# Tuning a nanobody against bacterioferritin

Target, bacterial bacterioferritin: MKITKKKLIEELNKDLEWEYAAAVQYVQHAAAISGPQYDSIQKELIIHSQEEMQHAVMLSEQIDFLGGVPTIDVEKRAISSTPREMLKQDLWGEDNAITRYKERIAQAEALQEYGLRRILEDILIQEEEHKRDIANALDSK

Starting nanobody, numbered sequentially along the chain: QVQLQESGGGLVQAGGSLRLSCAASGNISSSDPMGWYRQAPGKEREFVAAIYYGGLTNYADSVKGRFTISRDNAKNTVYLQMNSLKPEDTAVYYCASNPGTYWGQGTQVTVSS

Modelled complex:
């Protein structure tokens, strides 16, 4: 694996952009999702948005510690028109996050950044919980 | 802004194969996720496959073992190799990127018996 500290910082900043985007998207979906079958997931989307912002704080602190500049950019999101499309968009977003954090964990390990690795593992656990919540809501009848 | 262009659709006999391509242009990174969705008439658009940074892949259960997604980062192109095609695979196939933010126009795949 040919990873440098500079490249790791760049990748962490991409992760941070995605975290801001996820936080904003969950706020919008929690406000817009409607229907009695979605009441439970609506409450979870509010919690998800708060946890994504917590991830953004954790990533920003790590980027600064590594000598980088935490980005203020937010990945662009499209607005979905139906509850099921909102949840499908959220699910793909969580799959993206899980995949990125697995790779980031391997990169942190390769550079012996064990503190960063632990923080990324804690974030990954929460992203997997988010995925389960959303997948269950899509399977509900 | 990202632009996605699918190609490779067409008519094929059941049991046959097709390879779809999606050329990405614009402000896209090799680390951005790309994938395929499909929509048959009268049905919801459904997930087919995605490829992520590092070559990790995910597939819908209905296509596992028959479809393979791959990526050529030098060409900014994602491929969907579809083998053992069935009539129920008939749909418009859409390339997508950045979890549903950018979509292609779609390419028709029709599988005849």
């Amino acid at each position: 694996m040919k990873i440098t500290k500079k490249k790791l910082i760049e990748e962490l900043n991409k992760d941070l952009e995605w975290e801001y985007a996820a936080a904003v998207q969950y706020v919008q979906h929690a406000a817009a999702i409607s229907g009695p079958q979605y009441d439970s997931i609506q409450k979870e989307l509010i919690i998800h948005s708060q946890e994504e912002m917590q991830h953004a704080v954790m990533l920003s602190e790590q980027i600064d510690f590594l000598g980088g500049v935490p980005t203020i950019d937010v990945e662009k999101r499209a607005i979905s028109s139906t509850p099921r499309e909102m949840l499908k968009q959220d699910l793909w977003g969580e799959d993206n996050a899980i995949t990125r954090y697995k790779e980031r964990i391997a990169q942190a390990e390769a550079l012996q950044e064990y503190g960063l690795r632990r923080i990324l593992e804690d974030i990954l656990i929460q992203e997997e919980e988010h995925k389960r919540d959303i997948a269950n809501a899509l399977d509900s009848k | 802004q990202v632009q996605l262009q699918e190609s490779g659709g067409g008519l094929v006999q059941a049991g046959g194969s097709l390879r779809l391509s999606c050329a990405a242009s614009g402000n896209i990174s090799s680390s951005d996720p790309m994938g395929w969705y499909r929509q048959a008439p009268g049905k919801e658009r459904e997930f087919v496959a995605a490829i992520y940074y590092g070559g990790l892949t995910n597939y819908a259960d209905s296509v596992k073992g028959r479809f393979t997604i791959s990526r050529d980062n030098a060409k900014n192109t994602v491929y969907l190799q579809m083998n053992s095609l069935k009539p129920e695979d008939t749909a418009v196939y859409y390339c997508a990127s950045n979890p549903g933010t950018y979509w292609g126009q779609g390419t028709q795949v029709t599988v005849s018996s």

All structures and binding outcomes here are computed predictions, with no measurements behind them.

## Mutant 1: Y53K

The starting nanobody is our first baseline, and its CDR2 residue Tyr53 rests against the target's Glu103. What happens with a lysine there?

Result: The mutant is predicted to bind more weakly. Lysine could in principle pair with glutamate, but the complex cannot be modelled reliably, so the cause is unclear. Tyr53 stays.

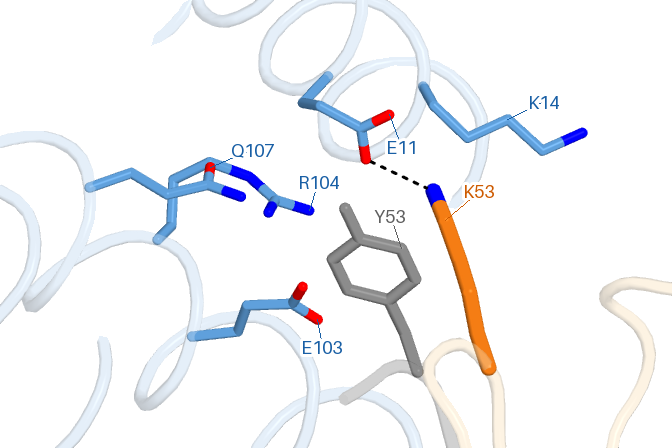
Y53K near the target's Glu11, Lys14 and Glu103, with the old side chain in gray, the new one in orange and target residues in blue. In every panel, a dashed line is a polar contact in that particular model; the text counts only contacts that most of the models share.

## Mutant 2: G35L

Gly35, in the nanobody's CDR1, only grazes the target's Trp92. How does leucine fare in its place?

Result: The predicted effect is negative, and the binder's placement becomes uncertain. Glycine has no side chain, so leucine may crowd the space that Trp92 occupies.

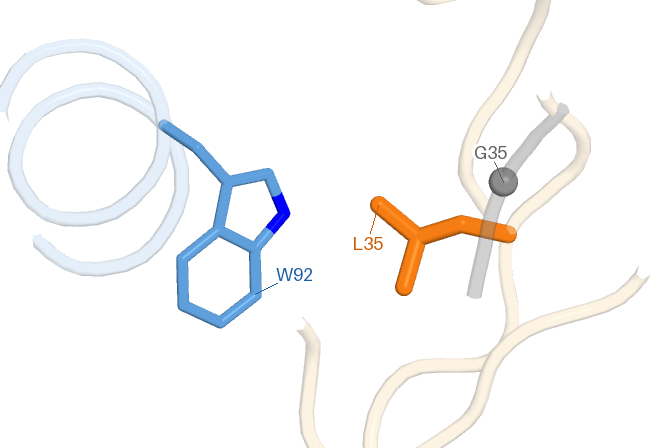
G35L beside the target's Trp92.

## Mutant 3: P99D

Pro99 in CDR3 lies against the target's Trp18, Trp92 and Gly93, and its backbone hydrogen-bonds to Arg77. Does aspartate suit this spot?

Result: The modelled interaction gets weaker, with no dependable structure to inspect. Aspartate may be too short to pair well with Arg77 while covering the surface that proline fills.

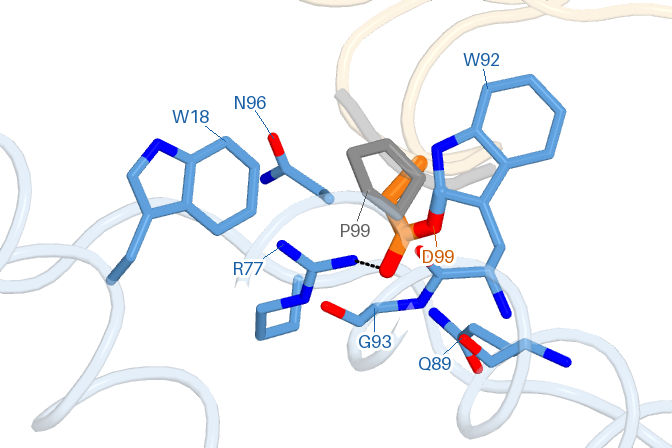
P99D among the target's Trp18, Arg77, Trp92 and Gly93.

## Mutant 4: G54S and P99F

The nanobody's Gly54, in CDR2, has no lasting contact with the target, while Pro99 touches Trp18 and Trp92. What do serine and phenylalanine do together?

Result: This pair is predicted to bind more weakly, and its position on the target is unresolved. Phenylalanine may be too bulky, or serine may disturb CDR2, but their effects cannot be separated.

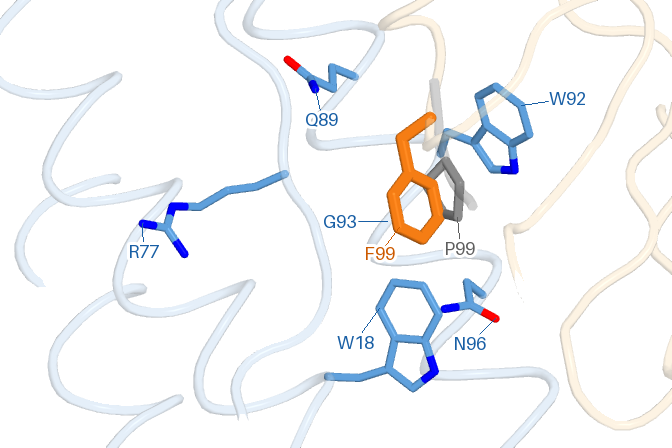
P99F with the target's Trp18, Arg77 and Trp92.

## Mutant 5: P99R

The baseline still has Pro99, beside the target's two tryptophans and Arg77. How about arginine?

Result: Again the predicted effect is negative. No trustworthy arrangement emerges, though repulsion between the new positive charge and Arg77 is a plausible cause.

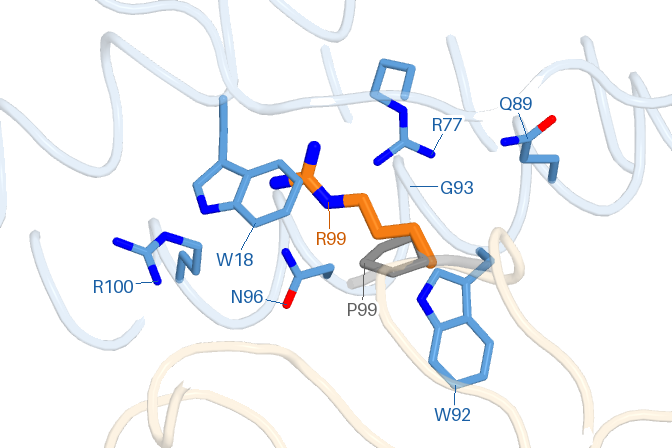
P99R near the target's Trp18, Arg77, Trp92 and Arg100.

## Mutant 6: L56I

Leu56 in CDR2 leans on Thr99, in a helix of the target. Does swapping it for its isomer, isoleucine, matter?

Result: The mutant is predicted to bind much more tightly, and L56I joins the baseline. Ile56 touches the same threonine, so the contacts do not explain the size of the gain. Branching closer to the backbone may steady CDR2 or give a snugger fit.

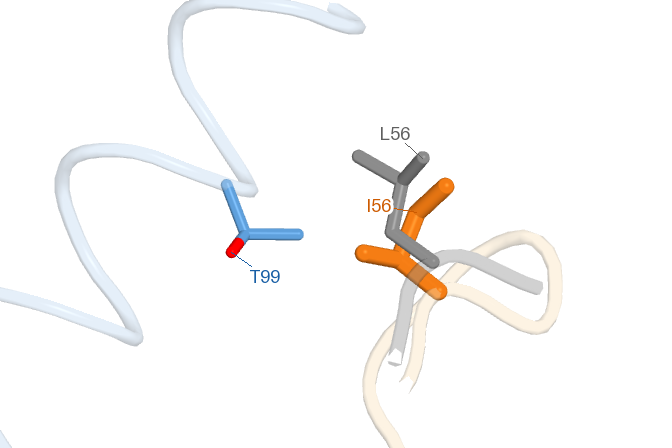
L56I next to the target's Thr99.

## Mutant 7: P33T

Pro33 in CDR1 sits against the target's Asn96. What does threonine do here, on the new baseline?

Result: The modelled interaction gets much weaker, and the docking is uncertain. Proline's ring restricts the backbone, so threonine may loosen a loop shape that suits the target.

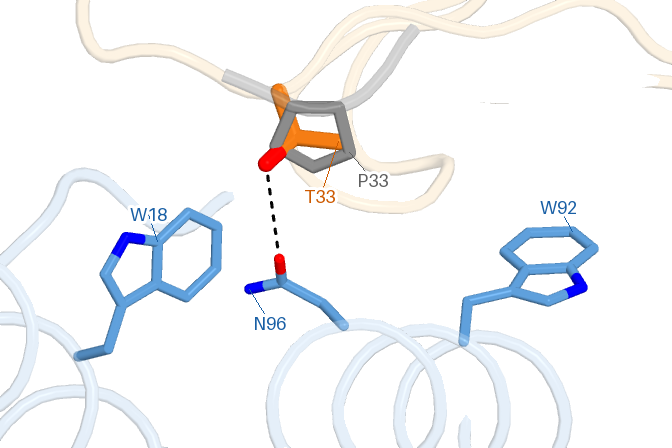
P33T with the target's Trp18, Trp92 and Asn96.

## Mutant 8: S97W

Ser97 in CDR3 just brushes the target's Trp92. What if it becomes a tryptophan too?

Result: The predicted effect is strongly negative, leaving no clear picture of the complex. Aromatic rings can stack, but there may be no room for one this large where a serine sat.

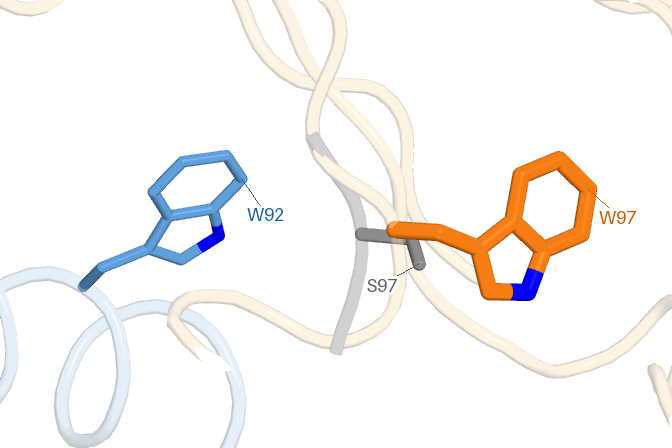
S97W beside the target's Trp92.

## Mutant 9: P33S

Serine is smaller than threonine and unbranched. How does it do in place of the nanobody's Pro33, against the target's Asn96?

Result: This mutant is predicted to bind far more weakly, with no settled placement. Since both replacements fare poorly, losing the proline ring looks a likelier cause than threonine's bulk.

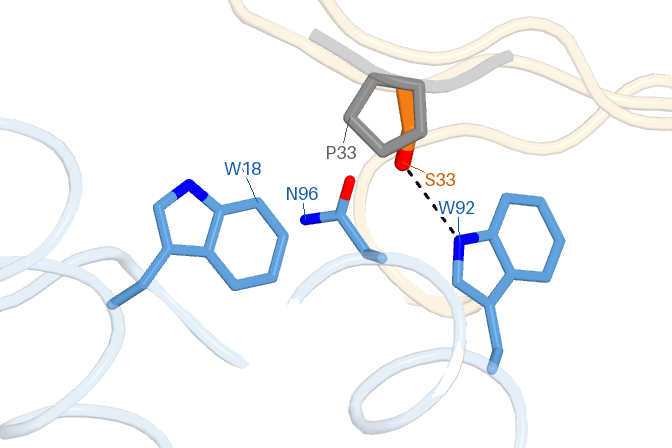
P33S near the target's Trp18, Trp92 and Asn96.

## Mutant 10: P33N and Y52E

The nanobody's Pro33 meets the target's Asn96. Its CDR2 residue Tyr52 lies along Trp92, Asp95, Asn96 and Thr99, and in this baseline also hydrogen-bonds to Trp92. What follows from asparagine at 33 and glutamate at 52?

Result: The modelled interaction weakens sharply, and the geometry is unreliable. Glutamate gives up a broad aromatic face and could repel Asp95, but the loss of Pro33 might be enough by itself.

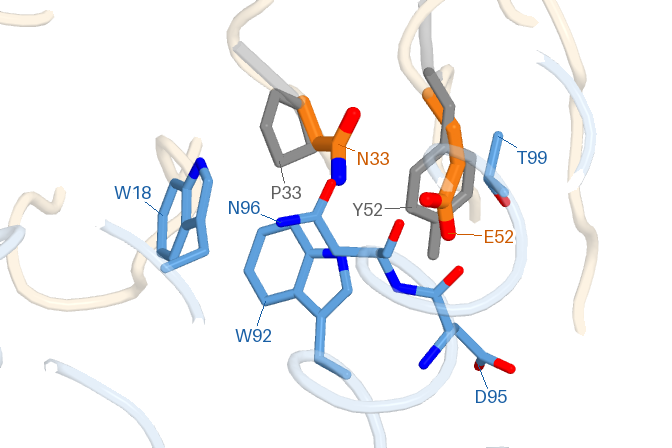
Y52E and P33N laid onto the earlier design's pose, with the target's Trp92, Asp95, Asn96 and Thr99.

## Mutant 11: N98Y

Asn98 in CDR3 touches the target's Trp18, and its backbone hydrogen-bonds to Arg77 in a target loop. How does tyrosine compare?

Result: The predicted effect is large and negative. The model cannot place the binder with confidence, but a tyrosine ring may be too big for the space between Trp18 and that loop.

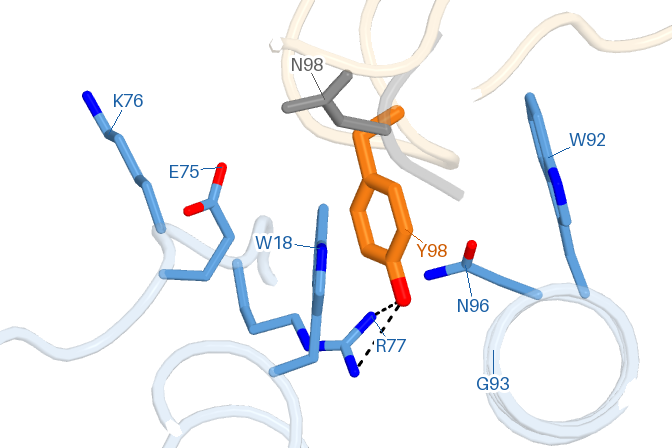
N98Y among the target's Trp18, Glu75, Lys76 and Arg77.

## Mutant 12: M34W and Y52Q

Met34 in CDR1 makes only glancing contact with the target's Trp92, while Tyr52 hydrogen-bonds to it and covers the helix out to Thr99. What about tryptophan at 34 with glutamine at 52?

Result: The pair is predicted to bind much more weakly, in no well-defined orientation. Glutamine is neutral, so any harm at 52 more likely comes from losing the ring than from charge. Tryptophan could also strain the nanobody's core, so neither change can be singled out.

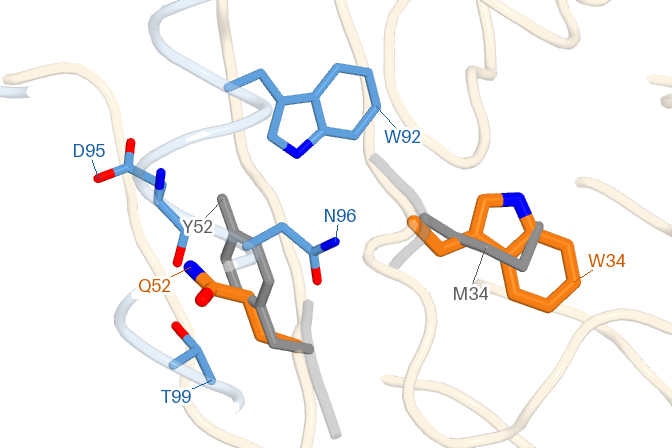
Y52Q and M34W laid onto the earlier design's pose, with the target's Trp92, Asp95, Asn96 and Thr99.

## Mutant 13: Y53K

The nanobody's Tyr53 still rests on the target's Glu103. What does lysine do now that the baseline carries Ile56?

Result: This time the predicted effect is positive, and Y53K is carried forward. Lys53 forms salt bridges with the target's Glu11 and Glu103, a good chemical match for this acidic patch. Only position 56 differs from mutant 1, so Ile56 may hold CDR2 where the lysine can use those partners.

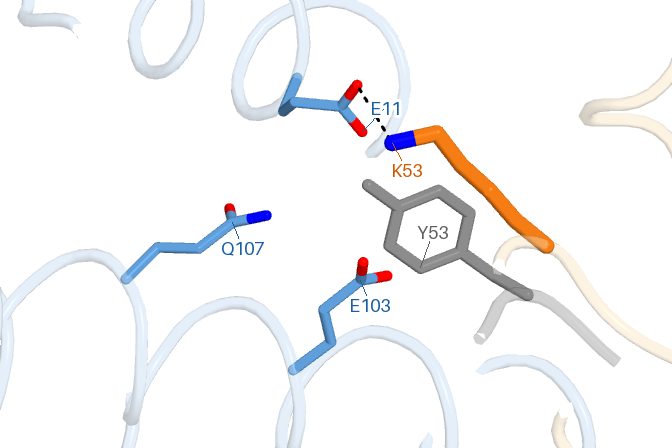
Y53K with the target's Glu11, Glu103 and Gln107.

## Mutant 14: P33T and P99E

In this baseline, the nanobody's Pro33 lightly touches the target's Trp18 and Asn96. Pro99 lies against Trp18, Trp92, Gly93 and Asn96, with a backbone hydrogen bond to Arg77. How do threonine at 33 and glutamate at 99 combine?

Result: The modelled interaction gets much weaker, so neither change is kept. Thr33 sits against Asn96, while Glu99 touches the same surface as proline, forms a salt bridge with Arg77 and hydrogen-bonds to Asn96.

Elsewhere, though, the nanobody's Ala50 loses contact with Trp92, Tyr52 loses its hydrogen bond to that residue, and Asn98 leaves Trp18. Given mutant 7, P33T is the likelier cause.

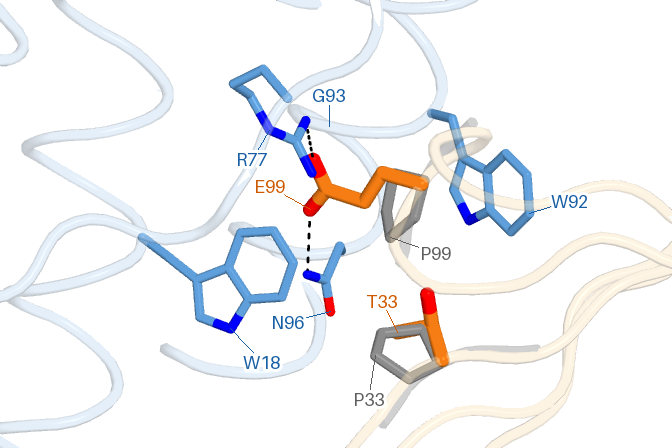
P99E and P33T among the target's Trp18, Arg77, Trp92 and Asn96.

## Mutant 15: D32Y and P99E

Asp32 in CDR1 began in a salt bridge with the target's Lys14, but in this baseline it sits near the like-charged Glu75. Pro99 still contacts Trp18, Arg77, Trp92, Gly93 and Asn96. What happens with tyrosine at 32 and glutamate at 99?

Result: The mutant is predicted to bind more tightly, and both changes are kept. Tyr32 lies against Trp18 and Glu75 and hydrogen-bonds to the latter, probably replacing a repulsion with an attraction. Glu99 forms a salt bridge with Arg77, hydrogen-bonds to Asn96 and touches Trp92 and Gly93. Its extra length may let it do what aspartate could not.

Nearby, the nanobody's Pro33 gains contact with Trp92, and Asn98 now touches Glu75 and hydrogen-bonds to Trp18 instead of resting on it. Earlier hydrogen bonds to Arg77 from Thr101 and the Asn98 backbone are lost. Neither change is tested alone, so the credit belongs to the pair.

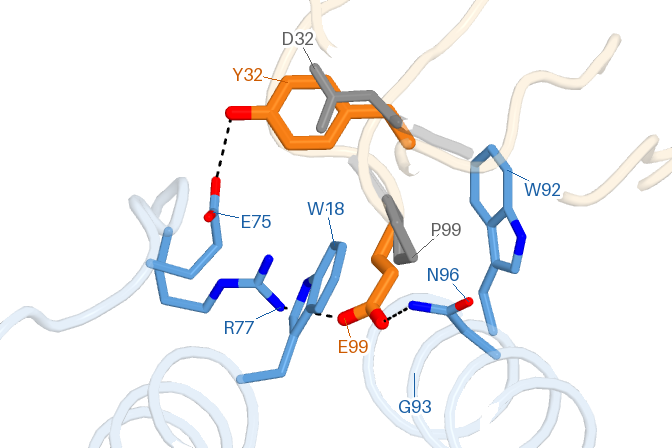
P99E and D32Y with the target's Trp18, Glu75, Arg77 and Asn96.

## The resulting design

Mutant 15 is the best overall, carrying D32Y, Y53K, L56I and P99E. It is predicted to bind much more tightly than the starting nanobody, with a confidently modelled interface.

Its sequence: QVQLQESGGGLVQAGGSLRLSCAASGNISSSYPMGWYRQAPGKEREFVAAIYKGGITNYADSVKGRFTISRDNAKNTVYLQMNSLKPEDTAVYYCASNEGTYWGQGTQVTVSS

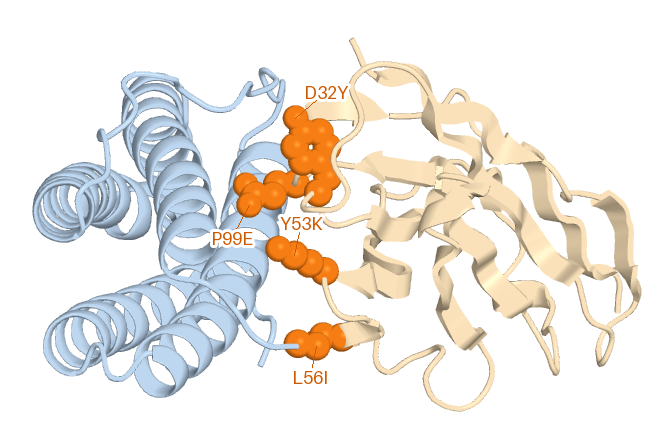
The whole final complex, with the target in pale blue, the binder in pale orange and side chains that differ from the start as orange spheres.

## What this target wants from a binder

The predictions favor a close fit around the target's Trp92 and its helix, supplied by the nanobody's Pro33, Tyr37, Ala50, Tyr52 and Ala96. They favor proline at 33 and a branched, nonpolar isoleucine at 56, against Thr99. An aromatic ring at 52 also looks useful, although it is only ever replaced alongside another change.

Around that center, the models favor matched charges. With Ile56 present, the nanobody's Lys53 suits the acidic patch, and it retains its salt bridge to Glu11 in the final design. Framework residues Glu44 and Arg45 pair with the target's Arg84, Lys88 and Glu85. Toward Trp18 and the loop from Glu75 to Arg77, the preferred combination is tyrosine at 32, a compact, polar asparagine at 98 and glutamate at 99.

The predictions argue against bulky side chains at nanobody positions 35, 97 and 98, against replacing Pro33 with a small polar residue, and against aspartate or arginine at 99. They also favor judging each change in context, since Y53K and P99E each appear in both a weaker and a stronger predicted binder.